User: How does an antibody hold a surface where glutamates, which are costly to strip of water, lie among aromatic rings and exposed strand backbone? The target is a KTSC domain-containing protein from Bacillaceae.

Target sequence: METVELNHGKLSYIEYDETNRHLHVHFKNGEYVIYYEVYKLDYVGFLSTKNYTEFFEERIEPRYPSRTIS

Starting antibody Fv: VH: EVQLVQSGAEVKKPGASVKVSCKASGYGFTDYYFHWVRQAPGQGLEWIGGINLRLDGTKYRQKFQGRVTMTADTSTSTVYMELSSLRSEDTAVYYCAREVRYPRNGFDVNLIAVWGQGTLVTVSS VL: DVQVTQSPSSLSASVGDRVTITCRSSQSVPPRDRRNKLSWYLHKPGKAPQLLIYEISNRLSGVPDRFSGSGSGTDFTLTISSLQPEDFATYYCMQSYGRIATFGQGTKVEIK

Predicted starting complex, target first:
Amino acid sequence: METVELNHGKLSYIEYDETNRHLHVHFKNGEYVIYYEVYKLDYVGFLSTKNYTEFFEERIEPRYPSRTIS
Amino acid sequence: EVQLVQSGAEVKKPGASVKVSCKASGYGFTDYYFHWVRQAPGQGLEWIGGINLRLDGTKYRQKFQGRVTMTADTSTSTVYMELSSLRSEDTAVYYCAREVRYPRNGFDVNLIAVWGQGTLVTVSS
Amino acid sequence: DVQVTQSPSSLSASVGDRVTITCRSSQSVPPRDRRNKLSWYLHKPGKAPQLLIYEISNRLSGVPDRFSGSGSGTDFTLTISSLQPEDFATYYCMQSYGRIATFGQGTKVEIK
């Protein structure tokens, strides 16, 4: 599982578990949320976007079930 | 316990603007989503838009796009809704509401569950 | 945009009656979304709206057992099994999709 630094808006870094389709999202304020059932295509799109915060808000956050870890 | 306290009633003339405040107390402010909903006399509830404080994003109902602006001030735990170019049809009670995170079956469920007391805005000539 | 239509627009009932309100969304939840964010609210004059039911059928903590929600696809129902004096109010369904919420036009439940 590879760490990808975003450092954009409130987003710090992410990690994608392709086997289980978990997207780990770490915020700059220390909040940590796991998004479940995240399709690989959405993860690749997330990495390719010009605006990480906008993509996350429109394509990840509202679509996938999640659990706040910390 | 979280409470939302809104600013007081406003009387405005057509063409003016109004800015309604909604102060949150209690738990953390920046990880939540706030919504604005209004009810005109004799009408149902109408969603205006919302602000995502986790990501600093806004979404507006199309009919309000261009007339509404939603902002927040984290230092005072306050969200705002400004509606411009007021018309008599904008006379309504304006509510702010906050999403609350509920755990259910291992997942978070975010519900619009905490509401302010409402702010009457009257637009009259 | 999603449109949400309630039926009936109003009804008259007596204490103890079973009341059924229906809600139709113009669009079902997309196949990849795992949750249907259809909620029911109660609204009384001079008060803020009050959440009763979320995700079709789940009662919020503190909501009496006489309230139940059901449905699937685009068609949903709120049932009050035995109407109480405090239940005379206007009821709204609300479909959320993404961060956009759409309320039905409301159903006013009046005393007969």
């Amino acid at each position: 599982m590879e760490t990808v630094e975003l450092n954009h808006g409130k987003l710090s870094y992410i990690e994608y578990d392709e086997t289980n389709r978990h997207l780990h999202v770490h915020f700059k304020n220390g909040e940590y949320v796991i998004y479940y059932e995240v399709y690989k295509l959405d993860y690749v799109g997330f990495l390719s976007t010009k605006n990480y915060t906008e993509f996350f808000e429109e394509r990840i956050e509202p679509r996938y079930p999640s659990r706040t870890i910390s | 316990e979280v409470q939302l306290v809104q600013s007081g009633a406003e009387v405005k003339k057509p063409g003016a603007s109004v800015k309604v405040s909604c102060k949150a107390s209690g738990y953390g402010f920046t990880d939540y989503y706030f919504h604005w909903v209004r009810q005109a006399p004799g009408q149902g509830l109408e969603w205006i838009g919302g602000i995502n404080l986790r990501l600093d994003g806004t979404k507006y109902r199309q009919k309000f796009q261009g007339r509404v602006t939603m902002t927040a001030d984290t230092s005072t735990s306050t969200v705002y809704m400004e509606l411009s170019s007021l018309r008599s049809e904008d006379t309504a009670v304006y509510y702010c509401a906050r999403e609350v995170r509920y755990p259910r079956n291992g997942f978070d469920v975010n519900l619009i569950a905490v509401w302010g007391q409402g702010t009457l805005v009257t637009v009259s000539s | 945009d999603v449109q949400v239509t309630q039926s009936p627009s109003s009804l008259s009932a007596s204490v103890g009656d079973r009341v059924t309100i229906t809600c139709r969304s113009s669009q079902s939840v997309p196949p990849r979304d795992r949750r249907n964010k259809l909620s029911w609210y109660l609204h009384k004059p001079g008060k803020a709206p009050q959440l009763l039911i979320y995700e079709i059928s789940n009662r919020l903590s503190g909501v009496p057992d006489r309230f139940s929600g059901s449905g699937s696809g685009t068609d949903f129902t709120l049932t009050i099994s035995s109407l109480q004096p405090e239940d005379f109010a206007t009821y709204y369904c609300m479909q959320s999709y993404g961060r956009i919420a759409t309320f039905g036009q409301g159903t006013k439940v009046e005393i007969k």

Model: We can compare swaps, each made on the incumbent, the best design so far. All structures and binding effects here are inferred by computation, not observed. Numbering runs sequentially along each chain rather than by an antibody scheme.

User: What does heavy-chain Asn52Lys do?

Model: Predicted affinity falls sharply. This CDR-H2 asparagine hydrogen-bonds to target Glu57 and Glu61. Lysine has a suitable charge but may be too long, though the variant cannot be placed reliably enough to tell.

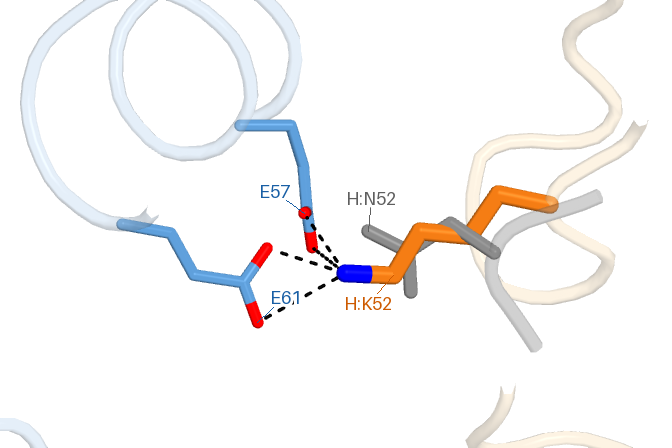
Heavy-chain Asn52Lys beside target Glu57 and Glu61, with the old side chain gray, the new one orange and target residues blue. Only one of the repeated predictions is pictured each time, with dashes for its possible hydrogen bonds; some don't hold up in repeat predictions, and the text doesn't count them.

User: And heavy-chain Phe107Ser, in CDR-H3?

Model: It is predicted to be harmful. The ring rests against target Tyr36 and Pro65. Serine yields no dependable structure, and is probably too small and polar to cover that patch.

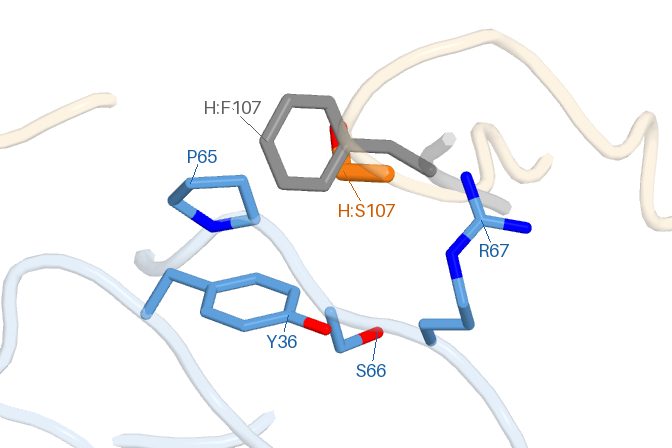
Heavy-chain Phe107Ser near target Tyr36 and Pro65.

User: What about its neighbor, heavy-chain Asp108Tyr?

Model: Computed binding goes down. Aspartate pairs backbone to backbone with target Ser66 and hydrogen-bonds to the backbone and side chain of Thr68. A bulky ring may disrupt this network, although its placement is uncertain.

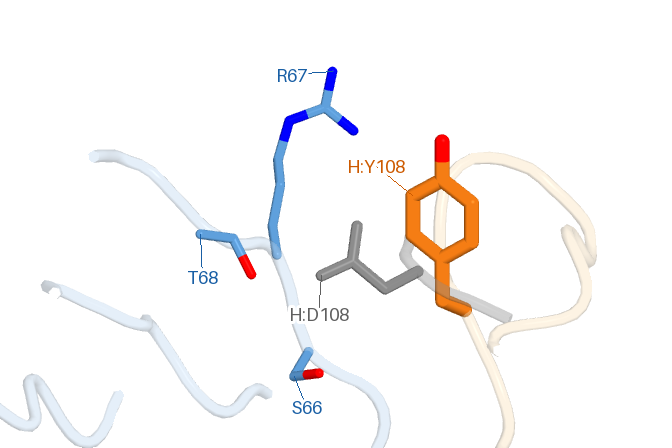
Heavy-chain Asp108Tyr with target Ser66, Arg67 and Thr68.

User: How does heavy-chain Asp31Arg + Asn52Asp fare?

Model: Predicted affinity holds level, so the start remains the incumbent. In CDR-H1, Arg31 replaces an acid near target Glu31, packs against that residue and hydrogen-bonds to the Ser70 backbone. Asp52, however, trades two hydrogen bonds for a like charge near target Glu57. The effects may cancel.

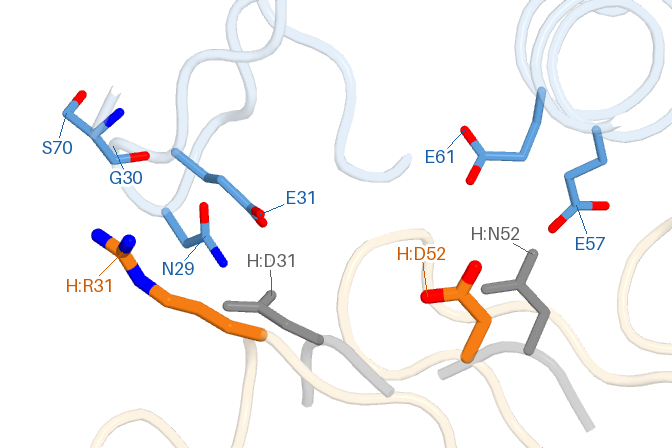
Heavy-chain Asp31Arg + Asn52Asp with target Glu31, Glu57, Glu61 and Ser70.

User: And heavy-chain Asp31His + Asp56Gln?

Model: The pair is disfavored by the calculation. It removes the acid near target Glu31, but also the CDR-H2 charge that pairs with target Lys10. No reliable structure emerges, and neither swap can be blamed alone.

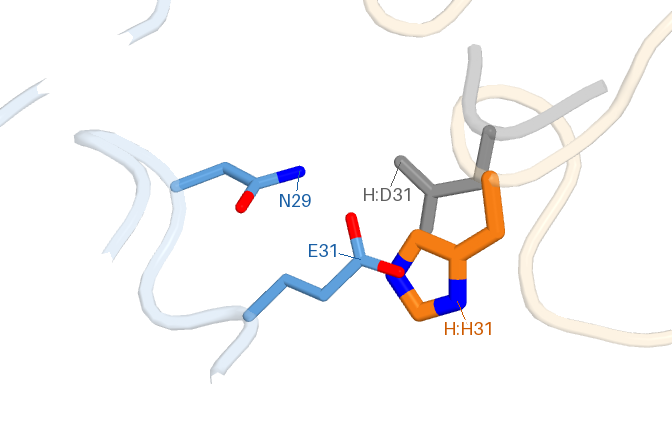
Heavy-chain Asp31His near target Asn29 and Glu31.

User: What happens with heavy-chain Gly106Tyr?

Model: It is expected to reduce affinity greatly. This CDR-H3 glycine only grazes target Arg67, and the variant's arrangement is unresolved. Perhaps the loop needs glycine's flexibility or lacks room for a ring.

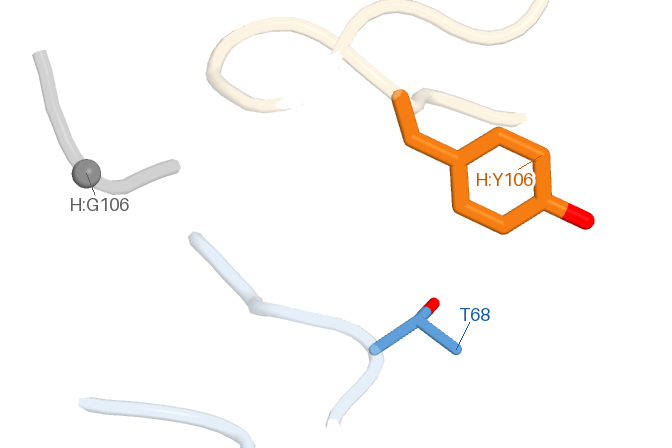
Heavy-chain Gly106Tyr overlaid on the incumbent's pose, near target Thr68.

User: What about heavy-chain Phe107Ile?

Model: It is predicted to be harmless but no improvement, so it is not kept. Isoleucine covers target Tyr36 and Pro65 as phenylalanine does. Together with the serine result, this suggests that hydrophobic bulk matters more than aromaticity.

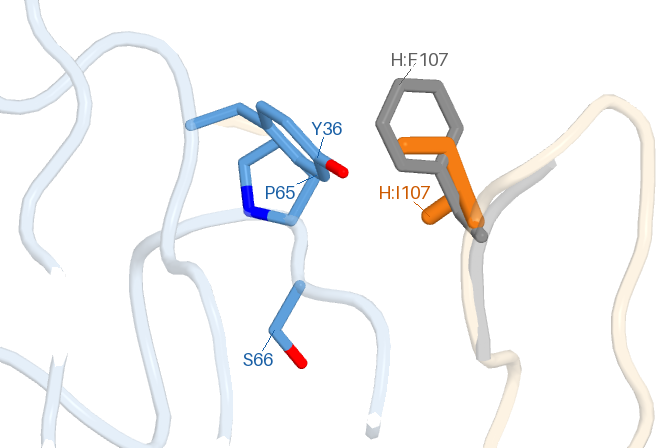
Heavy-chain Phe107Ile with target Tyr36, Pro65 and Ser66.

User: And heavy-chain Asp31Arg alone?

Model: Predicted affinity rises, making this the incumbent. Arginine lies against target Glu31, plausibly relieving repulsion between two acids. Heavy-chain Arg101 gains a hydrogen bond to target Thr68, while heavy-chain Tyr33 loses contact with Glu61. By comparison, Asn52Asp appears to have offset this benefit in the paired step.

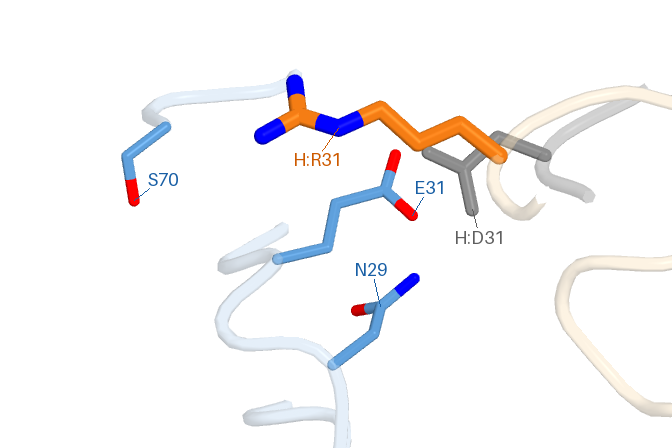
Heavy-chain Asp31Arg with target Asn29, Glu31 and Ser70.

User: What comes of heavy-chain Leu53Glu + light-chain Arg34Trp?

Model: Computed binding goes down steeply. Leu53 in CDR-H2 hydrogen-bonds through its backbone to target Lys10, while Arg34 in CDR-L1 only brushes target Glu37, Pro62, Arg63 and Pro65. Without a trustworthy structure for the variant, these contacts do not explain the drop.

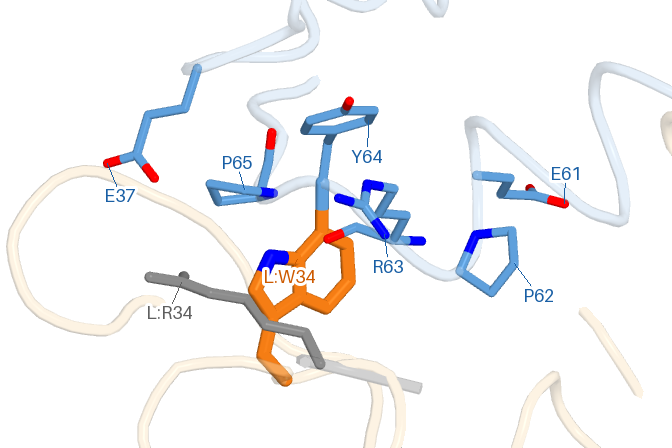
Light-chain Arg34Trp near target Glu37, Pro62, Arg63 and Pro65.

User: And heavy-chain Pro103Glu + light-chain Arg34Met?

Model: This pair is favored by the calculation, and both swaps join the incumbent. Position 103 in CDR-H3 has no lasting target contact before or after, and Met34 has none either. Heavy-chain Asp108 gains contacts with target Ser66 and Thr68, while heavy-chain Arg101 loses its bonds to Glu31 and Thr68. The benefit may be indirect and cannot be assigned to one swap.

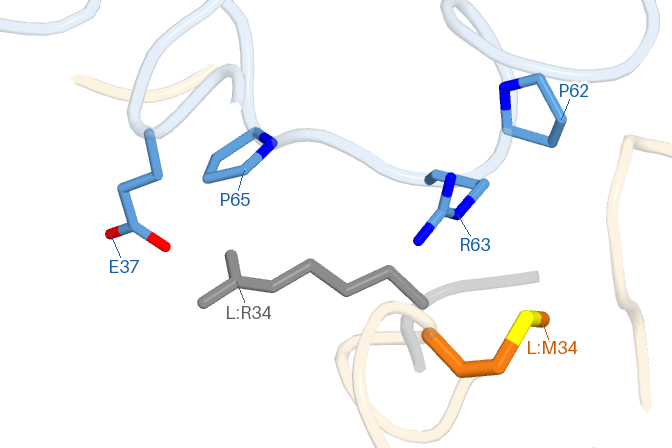
Light-chain Arg34Met near target Glu37, Pro62, Arg63 and Pro65.

User: What does heavy-chain Gly57Thr do?

Model: It is expected to enhance affinity and is carried forward. Where this CDR-H2 glycine makes no persistent contact, threonine packs against target Glu57 and hydrogen-bonds to it, a likely source of the gain. Elsewhere, heavy-chain Arg31 gains a salt bridge to target Glu31, and heavy-chain Asp56 loses its bridge to Lys10.

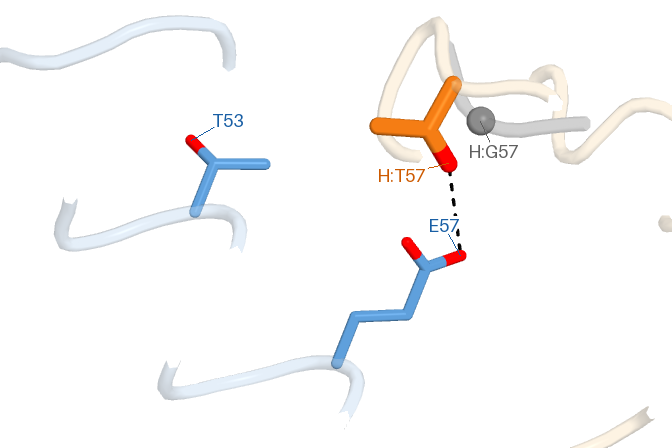
Heavy-chain Gly57Thr with target Thr53 and Glu57.

User: How about heavy-chain Arg101Lys, in CDR-H3?

Model: Computed binding hardly moves, so arginine stays. Both residues lean on target Thr68. Lysine adds a hydrogen bond there, perhaps offset by the loss of heavy-chain Arg31's salt bridge.

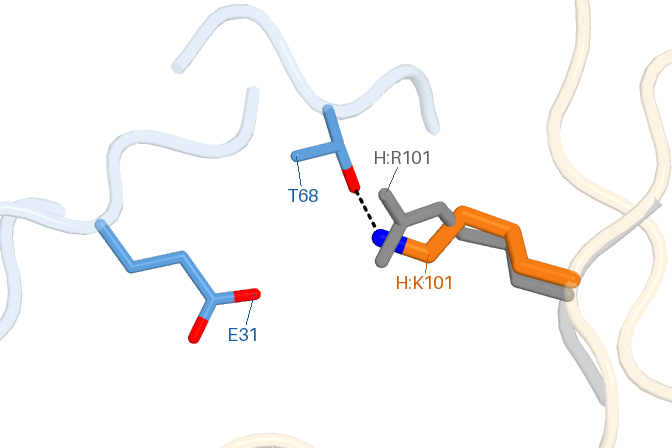
Heavy-chain Arg101Lys with target Glu31 and Thr68.

User: And light-chain Asp33Arg, in CDR-L1?

Model: It is predicted to be neutral and is not kept. Aspartate skims target Pro62 and Arg63, whereas arginine forms a salt bridge with Glu37, hydrogen-bonds to Tyr39 and packs against Arg63 and Tyr64. Repulsion from nearby target Arg21 may counter those gains.

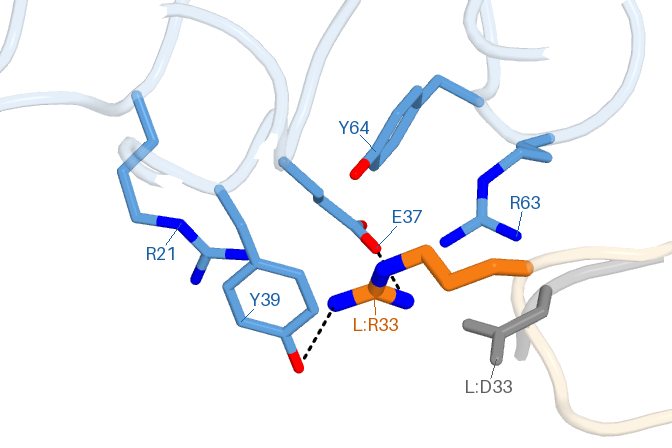
Light-chain Asp33Arg with target Arg21, Glu37, Tyr39, Arg63 and Tyr64.

User: What about light-chain Arg35Asn?

Model: Predicted affinity is about the same, and the incumbent stands. This CDR-L1 position shifts its packing from target Pro65 to Pro62 and Arg63, apparently an even trade.

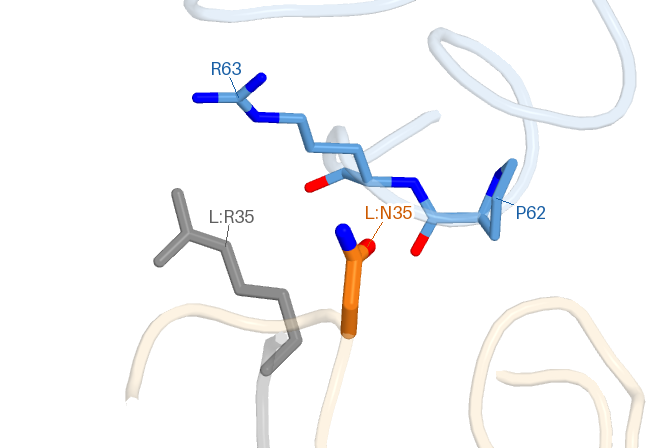
Light-chain Arg35Asn near target Pro62 and Arg63, with the old binder overlaid on the new pose.

User: And light-chain Lys37Val, in the same loop?

Model: The calculation shows no clear preference, so lysine remains. Its hydrogen bond to the backbone of target Pro62 disappears and valine offers no replacement, suggesting that the bond contributes little.

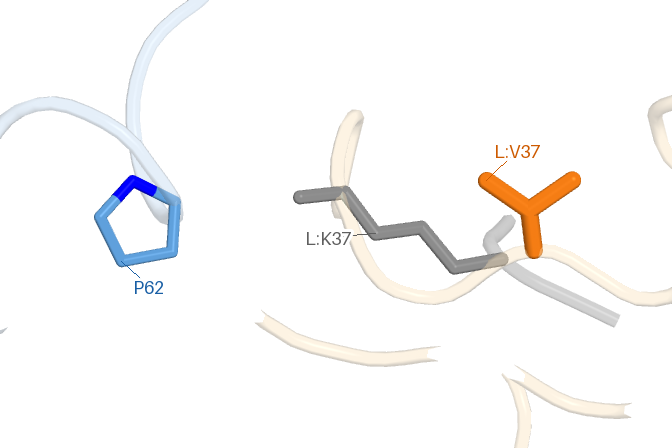
Light-chain Lys37Val near target Pro62.

User: How does heavy-chain Leu55His + light-chain Gly98Arg fare?

Model: This step is predicted to be harmful. In CDR-H2, histidine keeps leucine's contacts with target Phe27, Phe56 and Glu57 and adds a hydrogen bond to Glu61, but brings polarity to an aromatic patch. In CDR-L3, a glycine grazing target Pro62 becomes a positive charge near target Arg59. Either swap could be responsible.

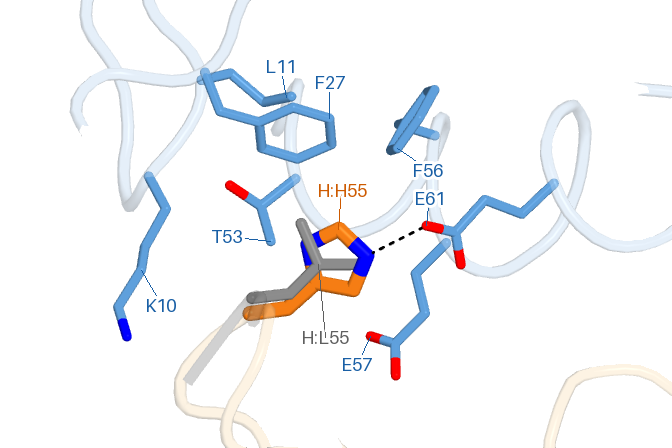
Heavy-chain Leu55His with target Phe27, Thr53, Phe56, Glu57 and Glu61.

User: And light-chain Asp33Ile?

Model: Computed binding is essentially unchanged, so aspartate stays. Isoleucine also makes only glancing contacts, here with target Glu37, Arg63, Tyr64 and Pro65. Acidic, basic and hydrophobic residues all seem tolerated at this position.

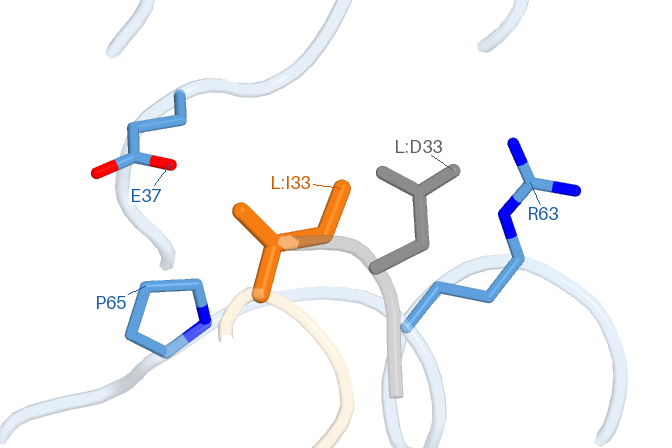
Light-chain Asp33Ile near target Glu37, Arg63 and Pro65.

User: Which design comes out best overall?

Model: The one carrying heavy-chain Asp31Arg + Gly57Thr + Pro103Glu and light-chain Arg34Met. Its predicted binding is far better than the start's, and its interface is modelled with confidence.

Final sequences: VH: EVQLVQSGAEVKKPGASVKVSCKASGYGFTRYYFHWVRQAPGQGLEWIGGINLRLDTTKYRQKFQGRVTMTADTSTSTVYMELSSLRSEDTAVYYCAREVRYERNGFDVNLIAVWGQGTLVTVSS VL: DVQVTQSPSSLSASVGDRVTITCRSSQSVPPRDMRNKLSWYLHKPGKAPQLLIYEISNRLSGVPDRFSGSGSGTDFTLTISSLQPEDFATYYCMQSYGRIATFGQGTKVEIK

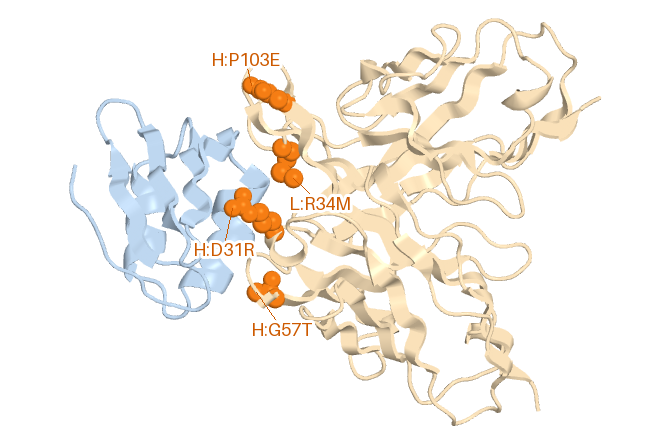
The final complex, with the target pale blue, the binder pale orange and side chains that differ from the start as orange spheres.

User: What does this target want from a binder?

Model: The predictions favor an interface led by the heavy chain, meeting the target's acids with positive charges or compact hydrogen-bond donors. That means heavy-chain Arg31 at target Glu31, and heavy-chain Asn52 and Thr57 at target Glu57. Heavy-chain Arg54 and Lys59 and light-chain Arg99 add salt bridges, though no swap tests them.

They also favor hydrophobic cover: phenylalanine or isoleucine at heavy-chain 107 over target Tyr36 and Pro65, and possibly leucine at heavy-chain 55 against target Phe27 and Phe56. Heavy-chain Asp108 supplies hydrogen bonds along the target strand at Ser66 and Thr68. Light-chain positions 33, 35 and 37 appear permissive.

On the heavy chain, the predictions argue against lysine or aspartate at 52, serine at 107, and tyrosine at 106 or 108. Opposite charge alone is not enough, probably because the side chain must also fit.